Biochemist: The target is a BON domain-containing protein from an unclassified Rubrivirga: MSVSAQVLGYGLPHAIRALVERHQVARAKTTSDLSLARRLRDSVRASDLAVKGLTVYVHDGAVSLYGTVPGTTDRERVLSIVTTIPGVRRIVDHLRLADA

The starting nanobody, numbered sequentially rather than by an antibody scheme, is: QVQLVESVGGLVQPGDSLRLSCAASGPDGDISLMAWFRQVPGKEREFVSHIFLSGSIKYADSVEGRFTISRDSAKRTVYLQMNTLAPEDTAAYYCAAWGLDVDDGGPLLSLDSWGQGTLVTVSS

In silico complex, binder last:
């Protein structure tokens, strides 16, 4: 059961609360967000990172990351890749440590 | 809000070196990541290098081996040493700072501010 296939992630429920809580950015360009989410996922995969169950939600440049990493070094590596991608303005980090 | 003050750039010859600096001032916010991007007119801004508070570093493939990023943890200043400059390195260089914040959803890393940009020109 792969959790990394949910690029759209059922809309924006968890990311919106932290990033754009007062602004209903209801008409964000879905194609642009899908393209960004795809690039993010591809970049993380290409980096051979130890992240399981990666789910990425994207809305208007705000990125929410879910998944499990073995440790804080792996968490930082995921964030490092995400911050290099043009168009990313905010990252809500919901990654969990495997031993938590 | 955090304000970023970038050093003056310059006009240099191919093969020269140049060092840029970017100092963060303003509220004692937690700056988790400082970065350099660059932009050639008519093109999208592209990643050059960044450095985390932890000391972790990343470079774009096009500059690795020639550029070195570092920071002074006592002064909230990031540096970019650019060696073996070539005409393709001509661009406006922007400093960026990512802040760490925490709310009820957990850790939040957000792009806090950009510098105004500093022009580096490498002539032939």
């Amino acid at each position: 059961m792969s959790v990394s296939a949910q690029v759209l992630g059922y809309g924006l429920p968890h990311a919106i609360r932290a990033l754009v809580e007062r602004h209903q950015v209801a008409r964000a360009k879905t194609t642009s967000d899908l393209s960004l989410a795809r690039r993010l996922r591809d970049s993380v995969r290409a980096s051979d990172l130890a992240v399981k169950g990666l789910t990425v939600y994207v809305h208007d440049g705000a990125v929410s990351l879910y998944g499990t990493v073995p440790g804080t070094t792996d968490r930082e590596r995921v964030l490092s890749i995400v911050t290099t991608i043009p168009g990313v303005r905010r990252i809500v980090d919901h990654l969990r440590l495997a031993d938590a | 809000q955090v304000q970023l003050v970038e050093s003056v750039g310059g006009l240099v010859q191919p093969g020269d070196s140049l060092r840029l600096s970017c100092a963060a001032s303003g509220p004692d916010g937690d700056i988790s990541l400082m970065a350099w991007f660059r932009q050639v007119p008519g093109k999208e801004r592209e990643f050059v290098s960044h450095i985390f508070l932890s000391g972790s570093i990343k470079y774009a493939d096009s500059v690795e081996g020639r550029f070195t990023i570092s920071r002074d943890s006592a002064k909230r200043t990031v540096y970019l040493q650019m060696n073996t400059l070539a005409p393709e390195d001509t661009a406006a260089y922007y400093c960026a700072a990512w802040g760490l914040d925490v709310d009820d959803g957990g850790p939040l890393l957000s792009l806090d501010s950009w510098g105004q940009g500093t022009l580096v020109t490498v002539s032939s």

Structural biologist: Every structure and effect here is computed, and none has been confirmed by experiment.

Biochemist: The first edit is D104A, in the binder's CDR3, where Asp104 has no lasting contact with the target. What happens?

Structural biologist: It is predicted to be neutral. Ala104 makes no lasting contact either, though the pose shifts and the binder's Leu108 leaves target Arg90. We keep the starting sequence as the working design.

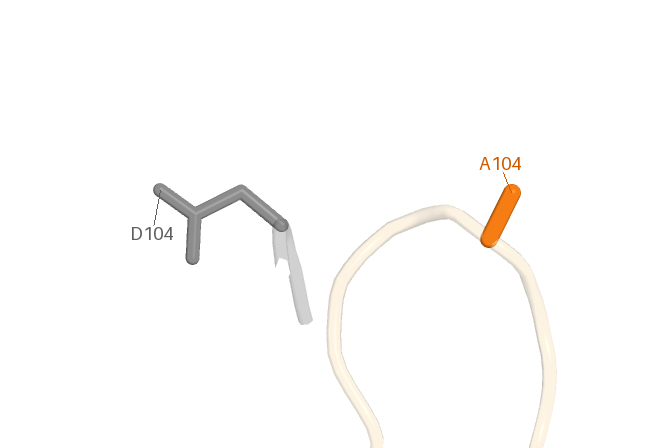
D104A, with no target residue near enough to draw; close-ups show old side chains in gray, new ones in orange and target residues in blue. In every panel, a dashed line is a polar contact in that particular model; the text goes by what most predictions agree on, which may be fewer bonds.

Biochemist: What about F52E with D103S? Phe52 in CDR2 rests against the target's helical Glu76, Leu79 and Ser80, while Asp103 in CDR3 has no stable partner.

Structural biologist: The pair is expected to reduce affinity. The model cannot place the binder reliably. Swapping an aromatic ring for a negative charge beside Glu76 is a plausible cause, though the edits aren't separated.

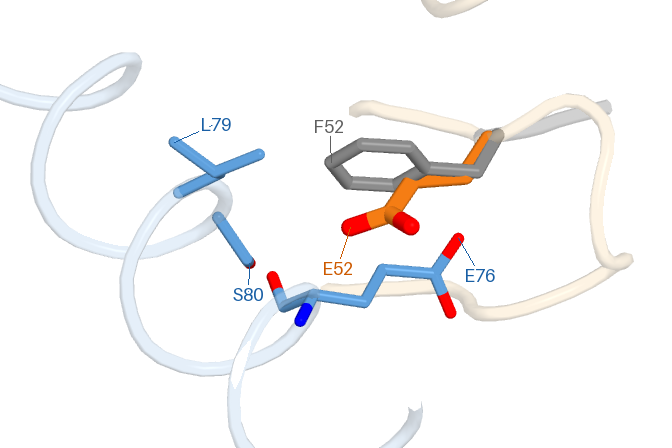
F52E with target Glu76, Leu79 and Ser80.

Biochemist: And D104E, lengthening that unengaged aspartate?

Structural biologist: Predicted affinity stays about level. Glu104 also finds no steady partner. The pose moves, letting the binder's Glu44 form a salt bridge with target Arg39 and its Leu109 reach target Leu79, but the working design stays.

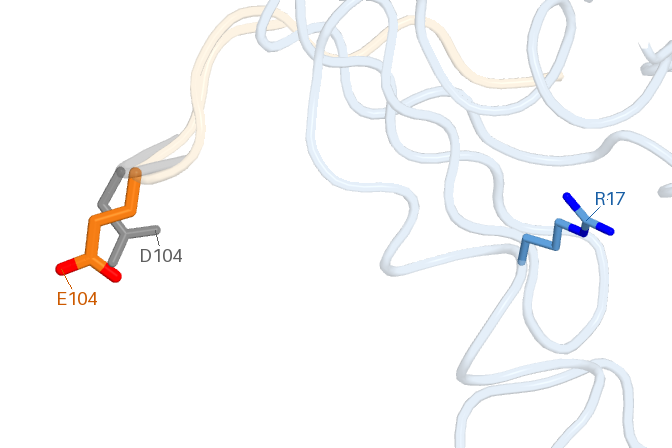
D104E with target Arg17.

Biochemist: L109D alters a CDR3 leucine that lies against target Ile91 and hydrogen-bonds to it, backbone to backbone. How does it fare?

Structural biologist: That is a predicted loss. No dependable pose emerges. Aspartate could in principle keep the backbone bond, so the likely problem is a charge where a hydrophobic side chain covered Ile91.

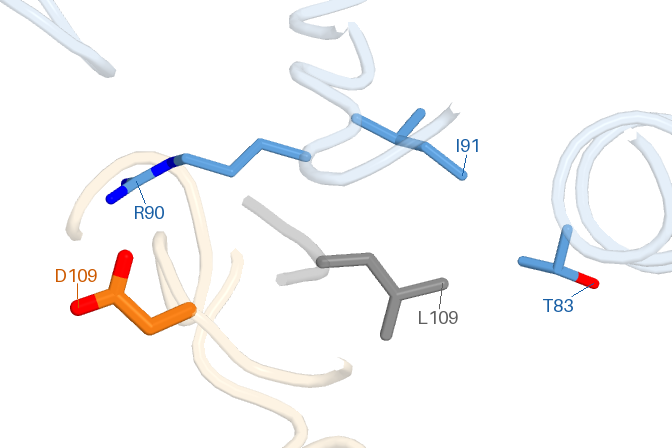
L109D with target Thr83, Arg90 and Ile91.

Biochemist: F52W enlarges the ring that meets target Glu76, Leu79 and Ser80. What follows?

Structural biologist: Predicted affinity increases, and this becomes the working design. Trp52 still lies against Glu76 and Leu79 and now hydrogen-bonds to Ser80. The indole probably suits this partly polar helix face by offering both a broad surface and an NH donor. The binder's His50 loses its hydrogen bonds to target Ser80 and Thr83, while framework Phe37 reaches target Thr84 and Glu44 pairs with target Arg39.

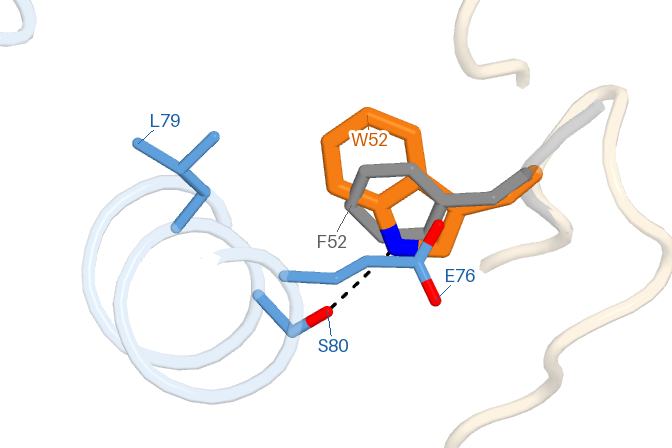
F52W with target Glu76, Leu79 and Ser80.

Biochemist: Next is L111F. Leu111 in CDR3 leans on target Arg89 and shares a backbone hydrogen bond with it.

Structural biologist: This design is less likely to bind, by the model. Phe111 holds no lasting contact, so the rigid ring may not fit where leucine does. The binder's His50 regains its bond to target Ser80, but the new Phe37 and Glu44 contacts vanish, as does its Leu109's packing against target Ile91.

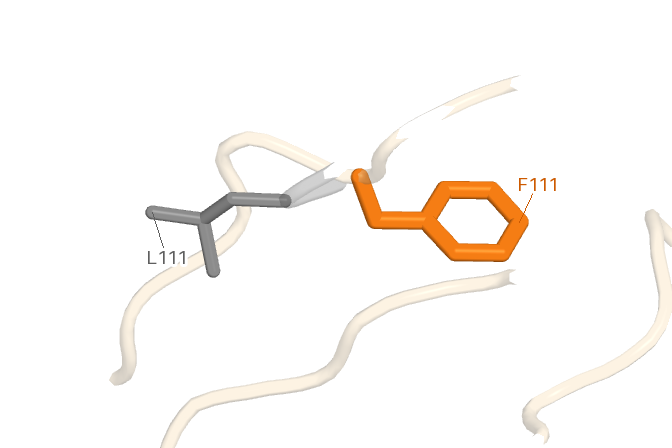
L111F, with no target residue close enough to show.

Biochemist: Suppose we combine W98Y and S110Y in CDR3. Trp98 spans target Thr83, Val88, Arg89 and Ile91, whereas Ser110 only grazes Arg89 and Arg90.

Structural biologist: Together they are predicted to be deleterious. The pose shifts, Tyr98 merely brushes Thr83 and Val88, and Tyr110 engages no more than serine did. A smaller ring at 98 probably covers this patch poorly, although either edit could contribute.

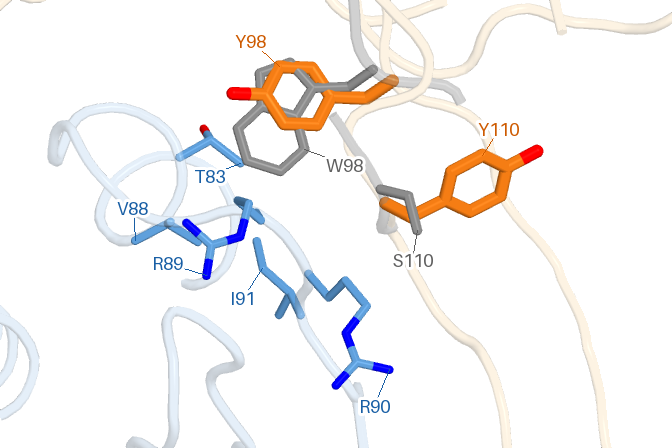
W98Y and S110Y with target Thr83, Val88, Arg89, Arg90 and Ile91.

Biochemist: And S110P alone, at that serine skimming target Arg89 and Arg90?

Structural biologist: Predicted affinity decreases sharply. The model finds no convincing pose. Position 110 sits between the binder's Leu109 and Leu111, both backbone-bonded to the target, so proline's constrained backbone and missing NH may disrupt that strand-like pairing.

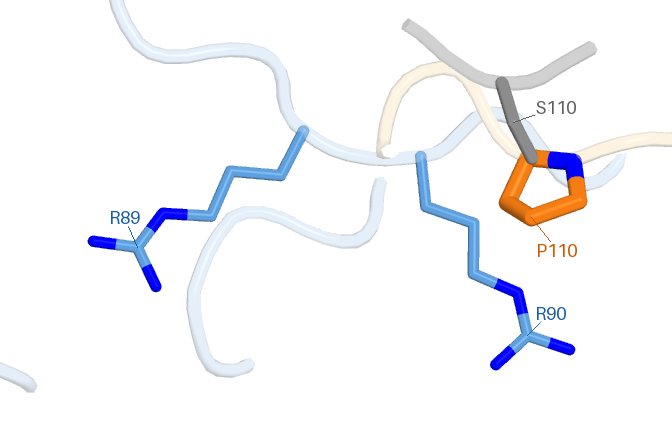
S110P with target Arg89 and Arg90.

Biochemist: P107T replaces a CDR3 proline whose backbone hydrogen-bonds to target Asp93. Does that matter?

Structural biologist: Predicted affinity hardly moves, so Pro107 stays. Threonine keeps the same bond, which suggests that this contact depends on the main chain more than the side chain.

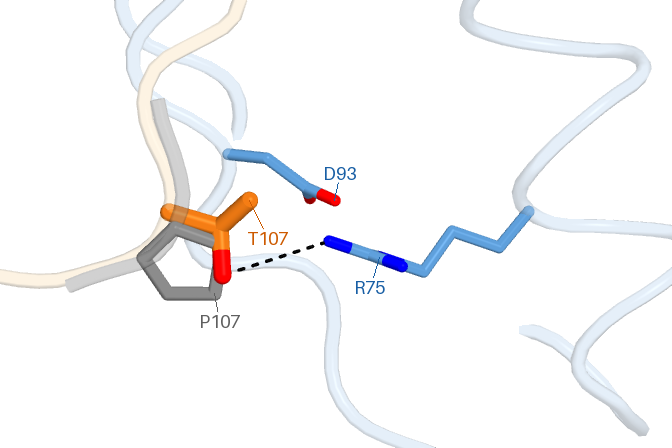
P107T with target Arg75 and Asp93.

Biochemist: What does L108V do? In the working design, this CDR3 leucine rests on target Arg90.

Structural biologist: It is expected to enhance affinity, and we carry it forward. Val108 touches both Arg90 and Val92 on the target's strand, and the binder's Asp103 gains a salt bridge to Arg90. Beta-branched residues favor an extended backbone, which may steady CDR3 along that strand.

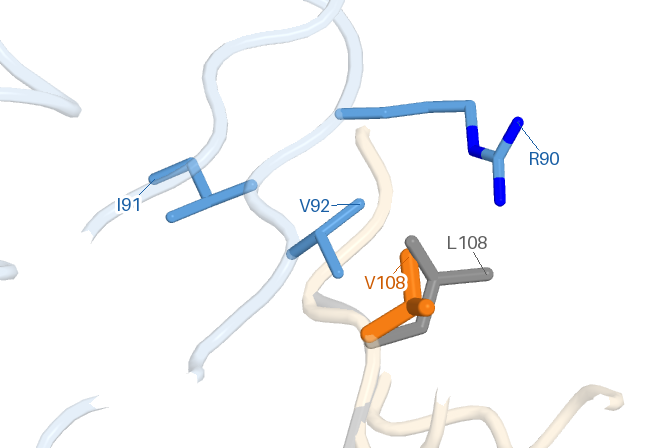
L108V with target Arg90, Ile91 and Val92.

Biochemist: Now S56G with V108T. Ser56 in CDR2 hydrogen-bonds to target Glu76, and Val108 has those Arg90 and Val92 contacts.

Structural biologist: There is no clear predicted change, so neither is kept. Gly56 scarcely reaches Glu76, Thr108 only brushes target Ile91 and Val92, and the Asp103 salt bridge disappears. The contacts don't explain this tolerance, though threonine does preserve the beta branch.

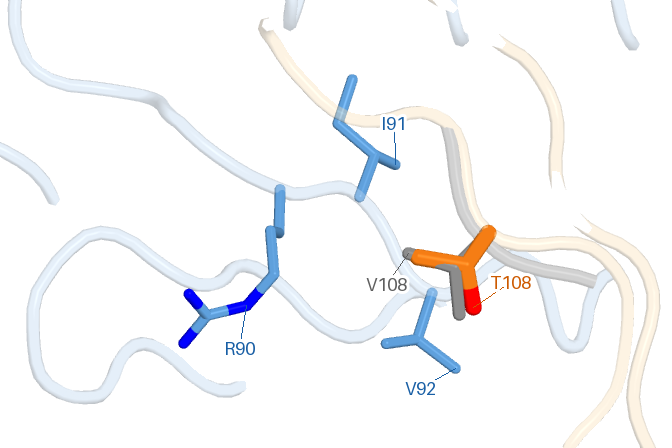
V108T with target Arg90, Ile91 and Val92.

Biochemist: D104G removes the side chain of the binder's Asp104, which still has no regular partner. Any effect?

Structural biologist: Again the edit is predicted to be neutral, and we leave it out. Gly104 stays unengaged. The binder's Phe37 loses a contact with target Pro86, and the Asp103 salt bridge goes too, suggesting that neither is essential.

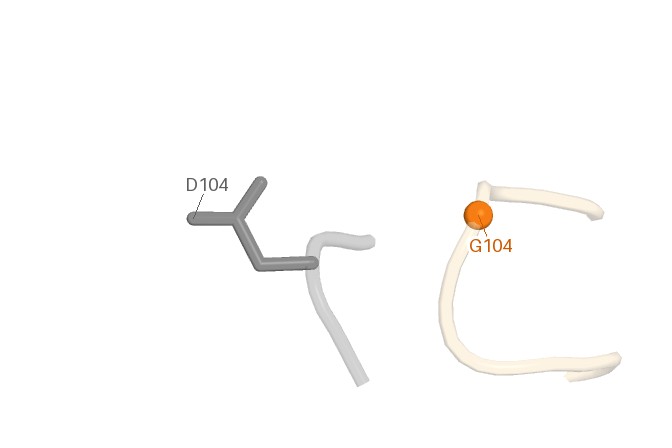
D104G, with no target residue within drawing range.

Biochemist: How about S54A plus W98G? Ser54 in CDR2 hydrogen-bonds to target Glu76, and Trp98 covers the patch from Thr83 to Ile91.

Structural biologist: That brings a large predicted loss. The binder has no reliable placement. Removing the whole indole probably leaves a gap between the target's helix and strand, but the missing serine hydroxyl may share the blame.

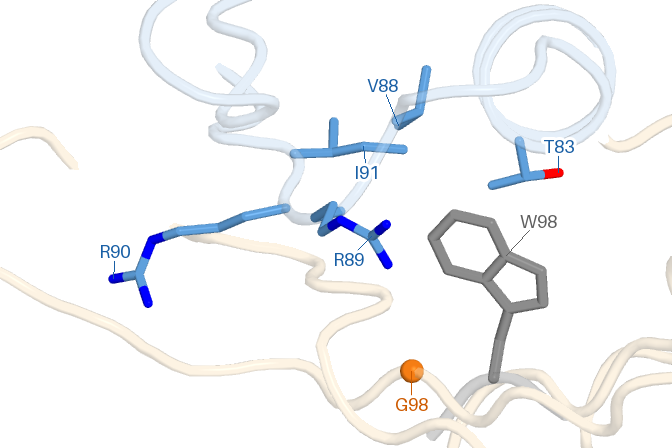
W98G with target Thr83, Val88, Arg89, Arg90 and Ile91.

Biochemist: H50L changes the CDR2 histidine that currently sits against target Ser80. What does the model say?

Structural biologist: The design is about as likely to bind as before, so His50 remains. Leu50 sits against Ser80 too, although the binder's Phe37 lets go of target Pro86. Filling the space may matter more here than polarity.

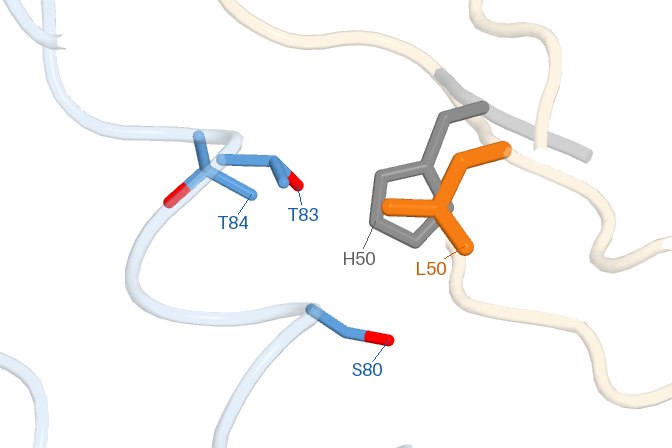
H50L with target Ser80, Thr83 and Thr84.

Biochemist: Take L109G with L111N. These leucines provide packing and backbone bonds to target Ile91 and Arg89, respectively.

Structural biologist: The combination is expected to reduce affinity greatly. No trustworthy pose remains. Flexible glycine and polar asparagine probably strip away the nonpolar support for the backbone pairing, though their shares can't be separated.

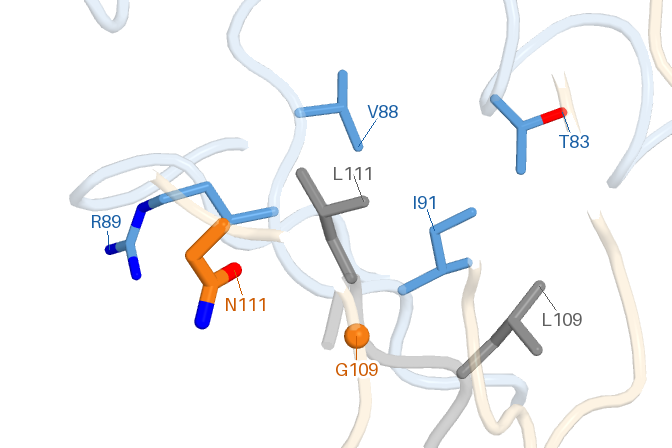
L109G and L111N with target Thr83, Val88, Arg89 and Ile91.

Biochemist: And D28T in CDR1, where Asp28 makes no persistent target contact?

Structural biologist: Predicted affinity is essentially unchanged, and the working design stands. Thr28 also stays out of contact, so this charge appears unimportant to the interface.

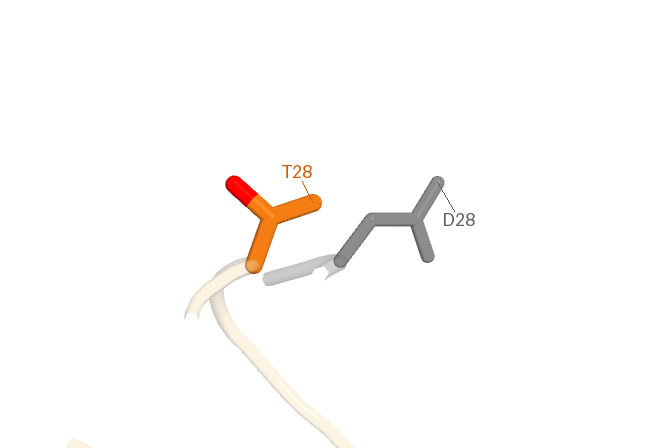
D28T, with no target residue near enough to appear.

Biochemist: What about S56L with G106I? Ser56 hydrogen-bonds to target Glu76, while Gly106 in CDR3 has no lasting contact.

Structural biologist: The pair gives a predicted gain, and both are kept. Leu56 lies against target Glu76 and Arg77, and Ile106 reaches target His94. The binder's Pro107 now also presses on target Asp93, while its Phe37 leaves target Pro86. Added nonpolar surface probably helps, since even charged residues have carbon stems to pack against, but neither edit can be credited alone.

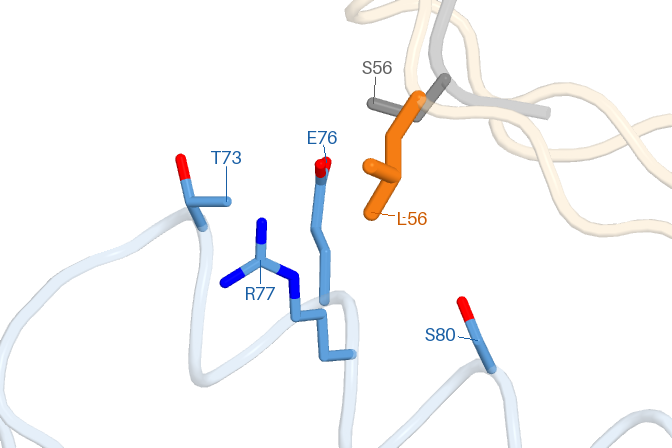
S56L with target Thr73, Glu76, Arg77 and Ser80.

Biochemist: Which design comes out best overall?

Structural biologist: The one carrying F52W, S56L, G106I and L108V, which has a confidently modelled interface and is far more likely to bind than the start, by the model: QVQLVESVGGLVQPGDSLRLSCAASGPDGDISLMAWFRQVPGKEREFVSHIWLSGLIKYADSVEGRFTISRDSAKRTVYLQMNTLAPEDTAAYYCAAWGLDVDDGIPVLSLDSWGQGTLVTVSS

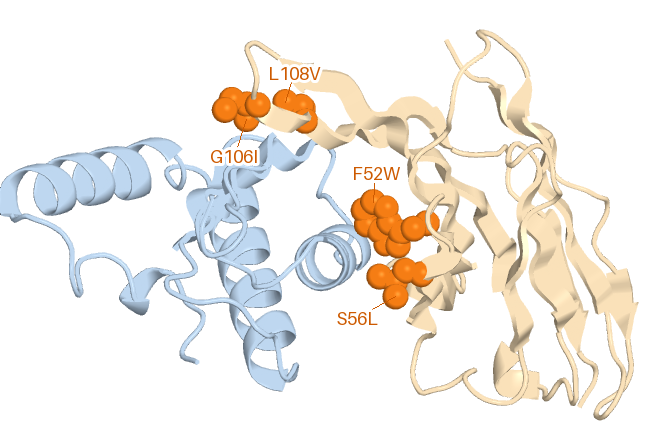
The final complex, with the target pale blue, the binder pale orange and side chains that differ from the start as orange spheres.

Biochemist: So what does this target want from a binder?

Structural biologist: The predictions favor gripping its helix and neighboring strand together. Against the helix, they favor tryptophan at binder position 52, combining packing with a hydrogen bond to target Ser80. Nearby, the binder's Ser54 bonds to target Glu76, and framework Phe37 and Phe47 meet target Thr84. Binder Trp98 spans helix and strand and appears to need its bulk.

Along the strand, they favor an extended CDR3 whose positions 107, 109 and 111 make backbone bonds to target Asp93, Ile91 and Arg89, with leucines at 109 and 111 and a beta-branched residue such as valine at 108. Leucine at 56 and isoleucine at 106 are favored as a pair, while binder positions 28, 50, 104 and 107 tolerate the replacements tried.

They argue against aspartate at binder position 109, proline at 110 and phenylalanine at 111. On evidence from paired edits only, they also discourage a negative charge at 52, a smaller residue at 98, and trading the leucines at 109 and 111 for tiny or polar residues.